The target was a bacterial dCMP deaminase family protein.

Target sequence: MSQTRPGWDEYYLGIARAVAARASCLRRQVGAVVVVDNAIIATGYNGTPIGVRNCSDGGCPRCASDAPVGAGYDACICVHAEQNAIVFAARHGNATQGGVLYTTLRPCFGCAKEAIQAGIRRIVFAEPFAYASELEEVYRRLIEEAGVDLRHVPA

Starting minibinder sequence: MSMAEVKARVRAVLEEVQALPEPVKPRELQRMMLEAVGADEDDDEVMIPVHLAIVEYLAFEEERERRRARRRRQ

Co-folded model of the target and the binder:
Amino acid sequence: MSQTRPGWDEYYLGIARAVAARASCLRRQVGAVVVVDNAIIATGYNGTPIGVRNCSDGGCPRCASDAPVGAGYDACICVHAEQNAIVFAARHGNATQGGVLYTTLRPCFGCAKEAIQAGIRRIVFAEPFAYASELEEVYRRLIEEAGVDLRHVPA
Amino acid sequence: MSMAEVKARVRAVLEEVQALPEPVKPRELQRMMLEAVGADEDDDEVMIPVHLAIVEYLAFEEERERRRARRRRQ
């Protein structure tokens, strides 16, 4: 079975969307899946770390003023879906080298850097976003220099 | 073999490993499931229920870890 078969990118993104449905964040639900050699080795969704309750008391002022209704949680506490997938792989002894990261949202700078260091060679995402033009240029250069294939597959 | 039987055999393996005290790695679980149905990873139709079961297992193991973390604090 070839990793380049046309249906697999859409399929794994579908799985990432199902994973996203488990996210506890009221603002945005993101899901991620890491695949190595045709095996799903880790999944992740955005949420608080294991053993940690949601930040409910405004420990991070950055999000308090931007979360008017229904948002009781501090973004500095939450771990991104991509981060969780990579970190859970590491936590459970599953190598990510040479893997593909499927995610429902294009990774931020931090997640992109972590994916690169985890040996991820291909990132496939469903929902796009872009930084302001100067930052977007830096982001694109980072991905290019790292040799990571970054693909938008709407589905 | 029908997809209903494939799903049943995949489910049986999933339930067996969920009962184990130690986690099974995803690649090993995939191998066990493929063996149980008599298929390999080239069978795209079989790989669908296998992948879904593995995702379910990873969620199960995460919840197990979260329960352990709660008990340790208490």
């Amino acid at each position: 079975m070839s990793q380049t078969r046309p249906g697999w990118d859409e399929y794994y993104l579908g799985i990432a969307r199902a994973v996203a449905a488990r996210a506890s964040c009221l603002r945005r639900q993101v899901g991620a899946v890491v695949v190595v050699d045709n095996a799903i080795i880790a999944t992740g969704y955005n949420g608080t770390p294991i053993g940690v309750r949601n930040c409910s008391d405004g420990g991070c002022p950055r999000c308090a003023s931007d979360a008017p209704v229904g948002a009781g949680y501090d973004a500095c506490i939450c771990v991104h879906a991509e981060q969780n997938a990579i970190v859970f792989a590491a936590r459970h002894g599953n190598a990510t080298q040479g893997g593909v990261l499927y995610t429902t949202l294009r990774p931020c700078f931090g997640c992109a850097k972590e994916a690169i260091q985890a040996g991820i060679r291909r990132i496939v995402f469903a929902e796009p976003f872009a930084y302001a033009s100067e930052l977007e240029e830096v982001y694109r250069r980072l991905i290019e220099e790292a040799g990571v294939d970054l693909r938008h597959v709407p589905a | 073999m029908s997809m209903a039987e494939v799903k049943a055999r995949v489910r049986a393996v999933l339930e067996e490993v969920q009962a184990l005290p130690e986690p099974v790695k995803p690649r090993e679980l995939q191998r066990m499931m493929l063996e149980a149905v008599g298929a390999d990873e080239d069978d795209d139709e079989v790989m669908i229920p296998v992948h879904l079961a593995i995702v379910e297992y990873l969620a199960f193991e995460e919840e197990r870890e979260r329960r352990r973390a709660r008990r340790r604090r208490q």

All structures and changes in binding described here came from computational predictions of each variant's interface, not from measurement.

## Round 1: R27Q, E65Q, A69R

With R27Q, E65Q and A69R, the binder ranked far worse than the starting design, which remained the parent. Binder E65 had formed a salt bridge with target R91 and a hydrogen bond with target H92, whereas neutral Q65 only grazed H92. The new R69 also put a positive charge near target R91, so an attraction probably gave way to repulsion. Binder Q27 rested against target I41 instead of bonding to the backbone of target V36.

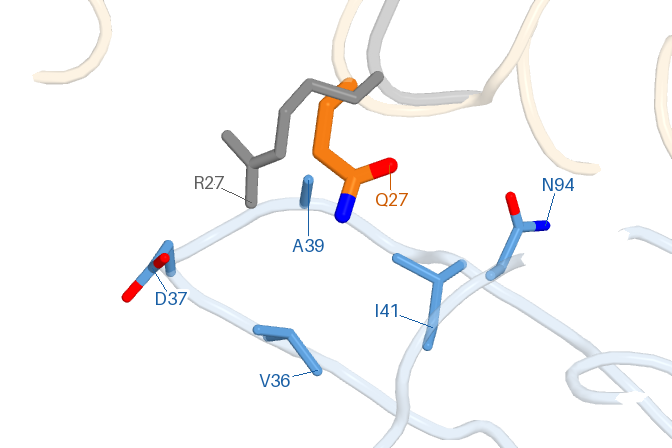
Binder R27Q near target V36, D37 and I41, with the old side chain gray, the new one orange and target residues blue. Throughout, dashed lines are the polar contacts of just the one model drawn; the text follows the consensus of the predictions, so the two can differ.

## Round 2: P26A, I48P, E61V, E65D

The variant carrying P26A, I48P, E61V and E65D was predicted to bind more tightly and became the parent. Unlike proline, alanine has a backbone NH, and binder A26 gained a backbone hydrogen bond to target N94. Binder V61 packed against target H92, where E61 had found no lasting partner, and the shorter D65 kept the bonds to target R91 and H92. Binder P48 still lay against target Y11 but lost the backbone hydrogen bond. No single mutation could be credited.

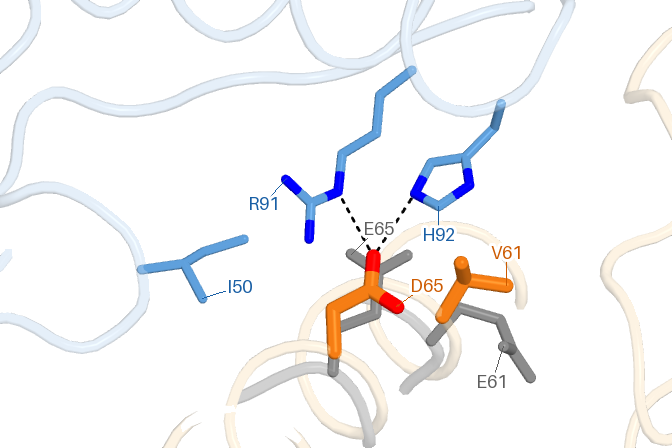
Binder E65D and E61V beside target I50, R91 and H92.

## Round 3: K25D, E45D

K25D and E45D, both in binder loops, ranked worse and were dropped. Binder K25 had packed against target G93, which D25 hardly reached. Binder D45 kept the salt bridge to target R5. The lost packing may have mattered, although a cost from shortening the acid at position 45 could not be excluded.

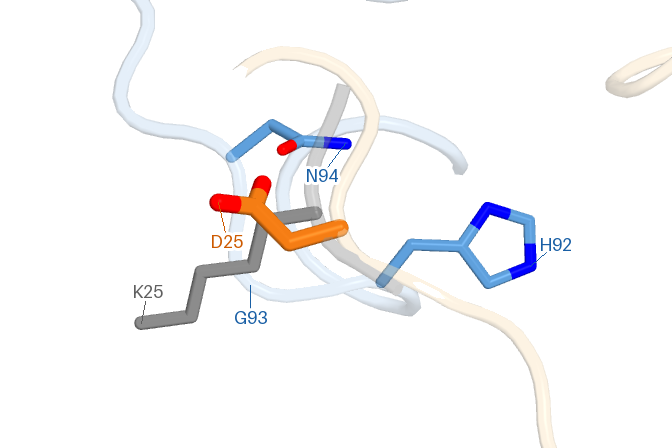
Binder K25D beside target H92, G93 and N94.

## Round 4: R11Q, E41T, I54Q

Together, R11Q, E41T and I54Q were predicted to be advantageous, and all were carried forward. In helix 3, binder I54 had simply packed against target I40. Q54 also reached target A39 and hydrogen-bonded to the I40 backbone, suggesting that an amide suited this target strand. Binder T41 kept a backbone hydrogen bond to target N38 and added packing there. Position 11, in binder helix 1, made no lasting contact before or after.

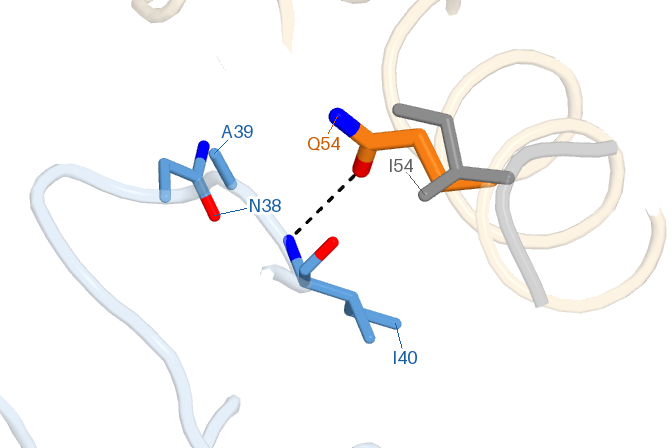
Binder I54Q with target N38, A39 and I40.

## Round 5: P23V, E45Q, E62R, R66H

The combination of P23V, E45Q, E62R and R66H ranked far worse and was discarded. The binder could not be placed reliably, so its new contacts were unknown. In the parent, E45 and E62 had formed salt bridges with target R5 and R22, respectively. Neutralizing one acid and reversing the other's charge plausibly spoiled the match to these arginines.

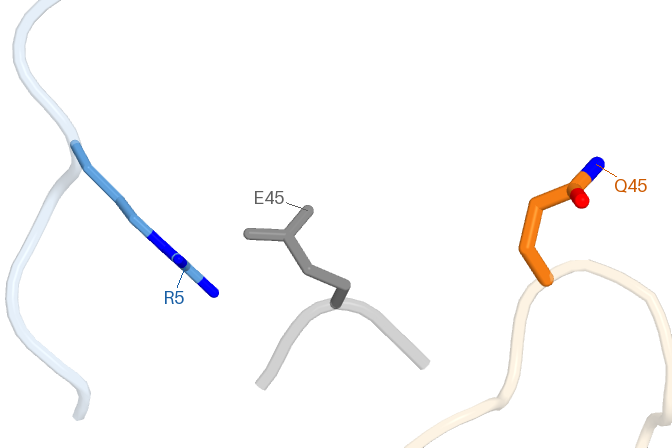
Binder E45Q near target R5, with the variant overlaid on the parent's pose.

## Round 6: R27Q, E62D

R27Q with E62D ranked about level with the parent, which was retained. Binder Q27 gave up a salt bridge to target D37 for a hydrogen bond to the backbone of target V36. Binder D62 lost the bridge to target R22 and only brushed target F88, but binder L58 and V61 now packed against that ring. Neither bridge appeared essential, perhaps because the new contacts compensated.

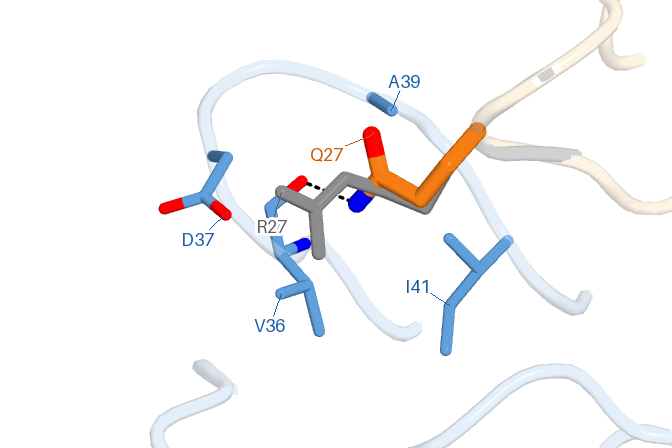
Binder R27Q among target V36, D37, A39 and I41.

## Round 7: K25L, H51Y, E62Q

K25L, H51Y and E62Q were predicted to be tolerated, with no clear gain, and were not adopted. Like histidine, binder Y51 nestled against target W8, Y11, Y12 and I40 while hydrogen-bonding to target Y12 and the N38 backbone. One polar ring apparently could stand in for another. Binder Q62 exchanged the bridge to target R22 for a hydrogen bond to the backbone of target T43, and binder L25 kept contact with target G93.

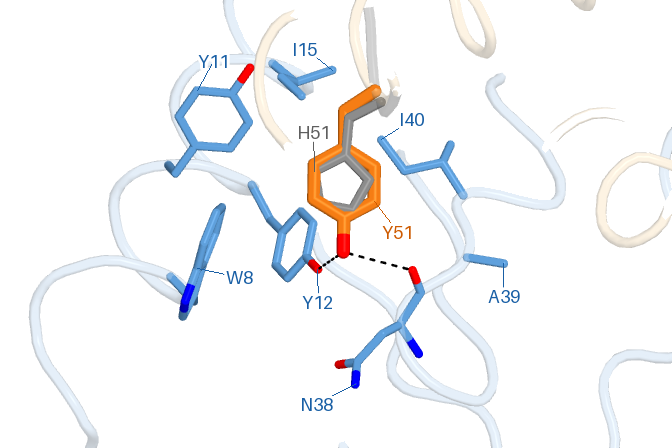
Binder H51Y with target W8, Y11, Y12, N38 and I40.

## Round 8: A26P, E45D

Adding A26P and E45D gave a variant predicted to bind more weakly, so the parent stood. Binder P26 packed against target I41 and N94 but lost the backbone hydrogen bond to N94, consistent with proline's missing NH. Binder D45 again kept its bridge to target R5. Since E45D had also been part of the setback in round 3, the proline could not take all the blame.

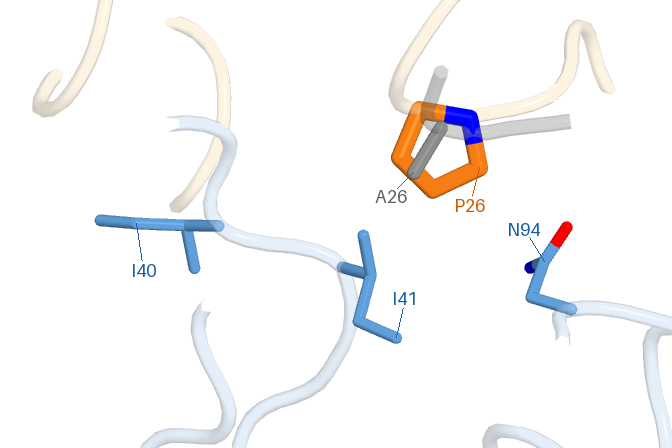
Binder A26P next to target I40, I41 and N94.

## Round 9: Q30P, D65S, R66K, A69I

Q30P, D65S, R66K and A69I were predicted to be severely damaging and were set aside. Small, uncharged S65 lost the binder's salt bridge to target R91 and hydrogen bond to target H92. Binder P30 lost a hydrogen bond to the backbone of target N38 and may have strained helix 2. Binder K66 and I69 both lay against target I50, which evidently did not make up the difference.

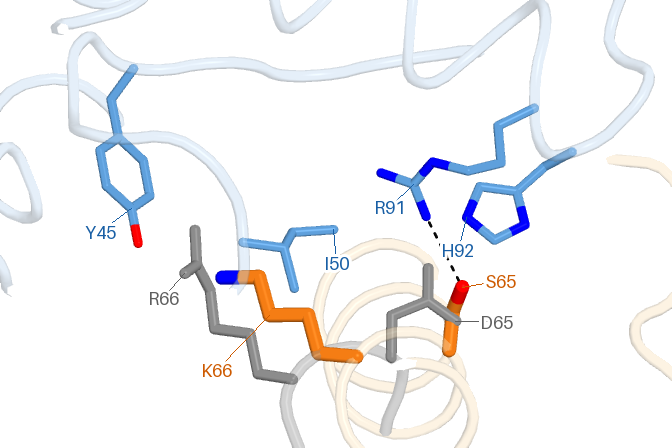
Binder D65S and R66K near target Y45, I50, R91 and H92.

## Round 10: K25H, A26M

K25H and A26M ranked better, giving a new parent. Binder M26 kept the backbone hydrogen bond to target N94, and its longer, flexible side chain packed against both target I41 and N94. Binder H25 only skimmed target H92, G93 and N94. The contacts made methionine the likelier contributor, though the mutations were not tested separately.

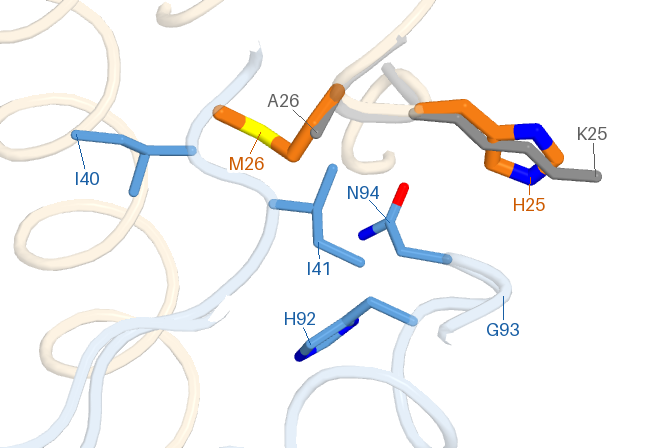
Binder A26M and K25H with target I41, H92, G93 and N94.

## Round 11: M26A, R73G

Weaker binding was predicted for M26A with R73G, and neither was kept. Binder A26 retained the backbone bond to target N94 but no longer packed against it, again pointing to a benefit from the longer side chain. Near the end of binder helix 3, G73 lost arginine's hydrogen bond to the backbone of target G51. Either loss could have contributed.

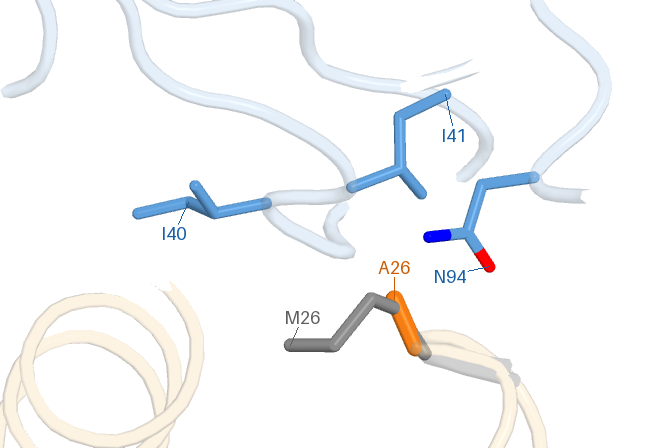
Binder M26A beside target I40, I41 and N94.

## Round 12: M26Q, Q30E, V61I, E62A

The set M26Q, Q30E, V61I and E62A ranked far worse, leaving the parent unchanged. Binder E62 had engaged target R22, Y45 and F88, and A62 held none of them. Binder E30 lost the hydrogen bond to the backbone of target D37, plausibly because a carboxylate cannot donate one as an amide can. Binder Q26 and I61 preserved their predecessors' contacts, so suspicion fell mainly on positions 30 and 62.

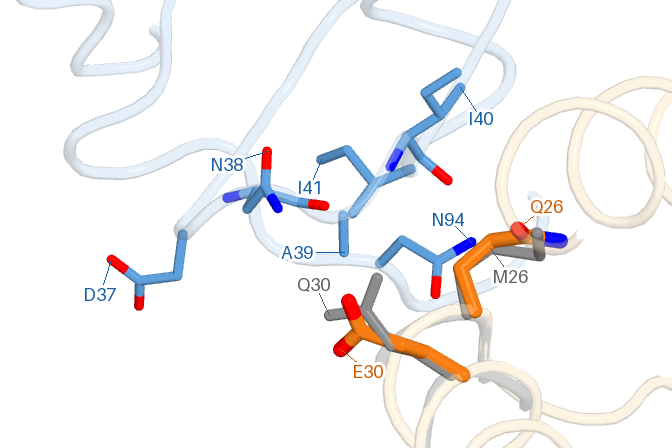
Binder M26Q and Q30E with target D37, N38, A39, I41 and N94.

## Round 13: H25S, R27H, H51I, R66W

H25S, R27H, H51I and R66W were predicted to be damaging and were not carried forward. Binder I51 still packed against target W8, Y11, Y12 and I40, but its hydrocarbon side chain could not reproduce histidine's hydrogen bonds to target Y11, Y12 and N38. Binder H27 lost the salt bridge to target D37. Binder W66 spread over target P49, I50 and G51, apparently too little to offset the polar losses.

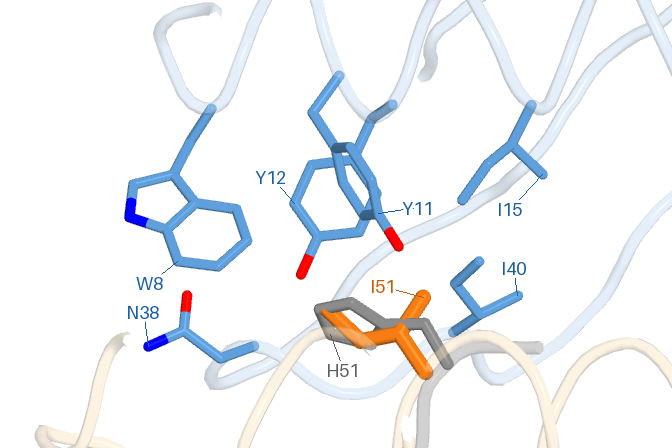
Binder H51I among target W8, Y11, Y12, N38 and I40.

## Round 14: H51M, L58V

With H51M and L58V, the binder was predicted to bind more weakly, and the parent was kept. Binder M51, like isoleucine, preserved the packing and forfeited the hydrogen bonds, strengthening the inference that this site needed more than hydrophobic bulk. However, binder V58 also touched target T43 and F88 in place of leucine's partners, target I40, I41 and A42, and may have shared the cost.

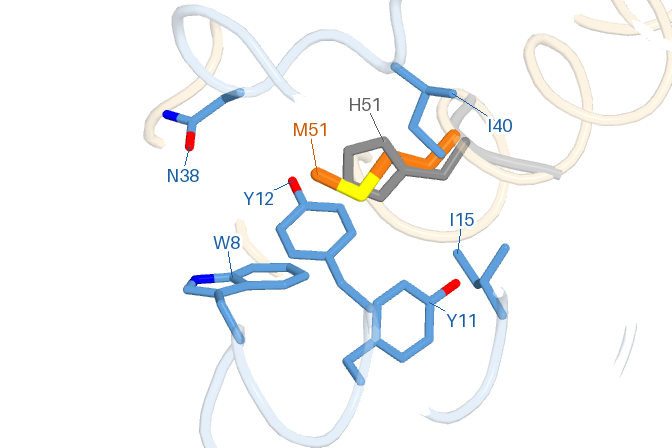
Binder H51M among target W8, Y11, Y12, N38 and I40.

## Round 15: Q30D, L58W, E62I, D65Y

Q30D, L58W, E62I and D65Y ranked far worse and were rejected. No dependable binding arrangement emerged, leaving only the parent's contacts as a guide. The mutations removed the acids facing target R22 and R91, along with the amide bonded to the backbone of target D37. A bulky tryptophan at binder position 58 might also have crowded the target strand.

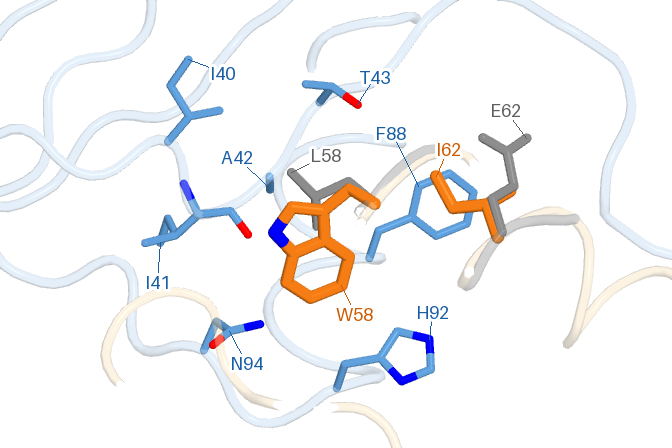
Binder L58W and E62I near target I40, I41, A42 and F88, overlaid on the parent's pose.

## Round 16: H25K, Q54I, V61Q, D65Q

A variant with H25K, Q54I, V61Q and D65Q was predicted to bind much more weakly and was dropped. Binder Q65 lost the bonds to target R91 and H92, echoing round 1 and suggesting that polarity without charge was insufficient there. Binder Q61 no longer packed against target H92, and binder I54 touched target I40 without bonding to its backbone. Position 25 of the binder remained peripheral.

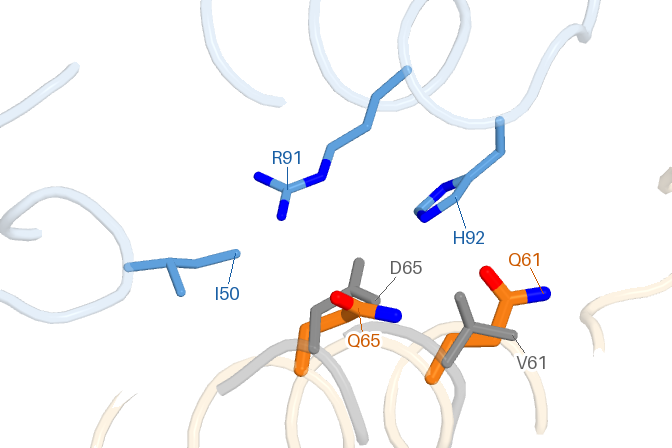
Binder D65Q and V61Q beside target I50, R91 and H92.

## Round 17: P23A, E62W, D65R

P23A, E62W and D65R were predicted to be strongly damaging, so the parent stayed. Binder R65 packed against target I50 and R91, but set like charges together where a salt bridge had been. Binder W62 kept contact with target F88 while losing target R22 and Y45, and binder A23 scarcely reached target H92. Added bulk seemed a poor substitute for complementary charge.

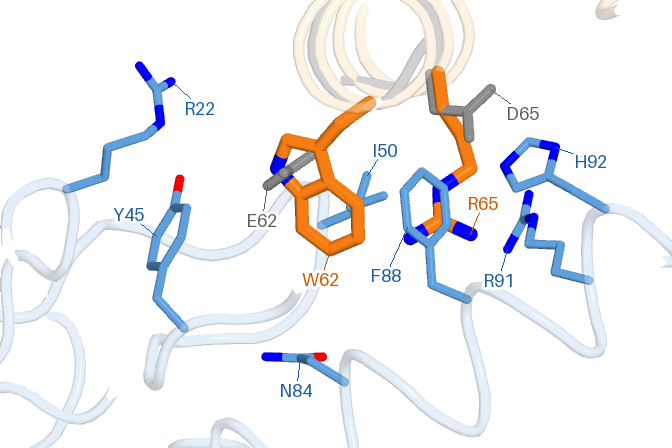
Binder E62W and D65R with target R22, Y45, F88, R91 and H92.

## Round 18: M26L, Q30L, M47F, E62D

M26L, Q30L, M47F and E62D ranked far worse and were not adopted. The modelled complex was too uncertain for contacts to explain why. E62D had been tolerated in round 6, which hinted at the other mutations or their combination. Binder L30 could not supply glutamine's hydrogen bond to the target backbone, and a rigid F47 may have fitted poorly where binder M47 had met target N38.

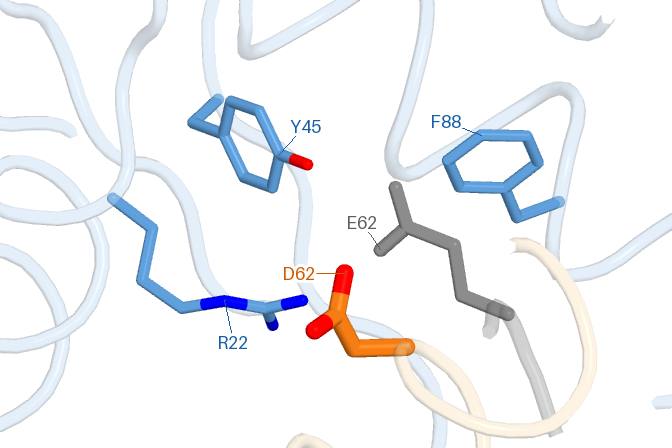
Binder E62D near target R22, Y45 and F88, overlaid on the parent's pose.

## The final design

The best design came from round 10 and ranked far better than the start, with a confidently predicted interface. It carried R11Q, K25H, P26M, E41T, I48P, I54Q, E61V and E65D.

Final sequence: MSMAEVKARVQAVLEEVQALPEPVHMRELQRMMLEAVGADTDDDEVMPPVHLAQVEYLAFVEERDRRRARRRRQ

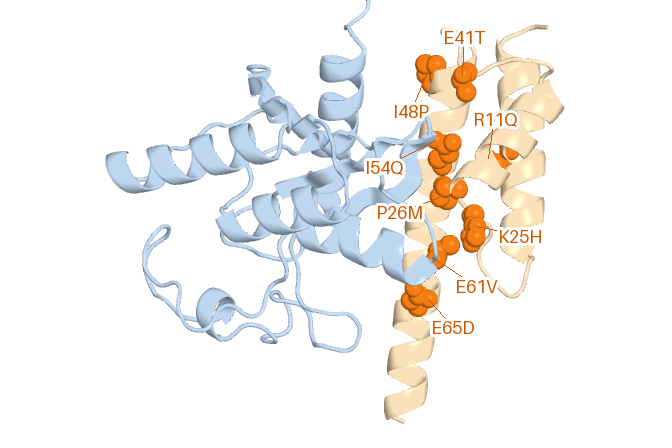
The whole final complex, with the target pale blue, the binder pale orange and side chains that differ from the start as orange spheres.

## What the predictions favored

Because mutations always came in groups, these preferences were inferred. Binder helix 3 carried most of the interface. The predictions favored an acid at its position 65, facing target R91 and H92, and every variant without one ranked far worse. Binder position 51 suited a hydrogen-bonding ring, histidine or tyrosine, against target W8, Y11, Y12 and N38. Binder position 62 suited glutamate near target R22, Y45 and F88, although aspartate or glutamine could be tolerated. Binder Q54 and L58 along the target strand around I40, and binder V61 against target H92, filled out this face.

In binder helix 2, the predictions favored methionine at position 26, combining packing with a backbone bond to target N94, and glutamine at position 30, bonding to the target backbone at D37 or N38. In the following loop, glutamate at position 45 was the best-supported partner for target R5.

The binder changes to avoid were positive charge near target R22 or R91, purely hydrophobic side chains at 51, alanine or bulky hydrophobic residues at 62, proline at 26, and any of the tested replacements for Q30.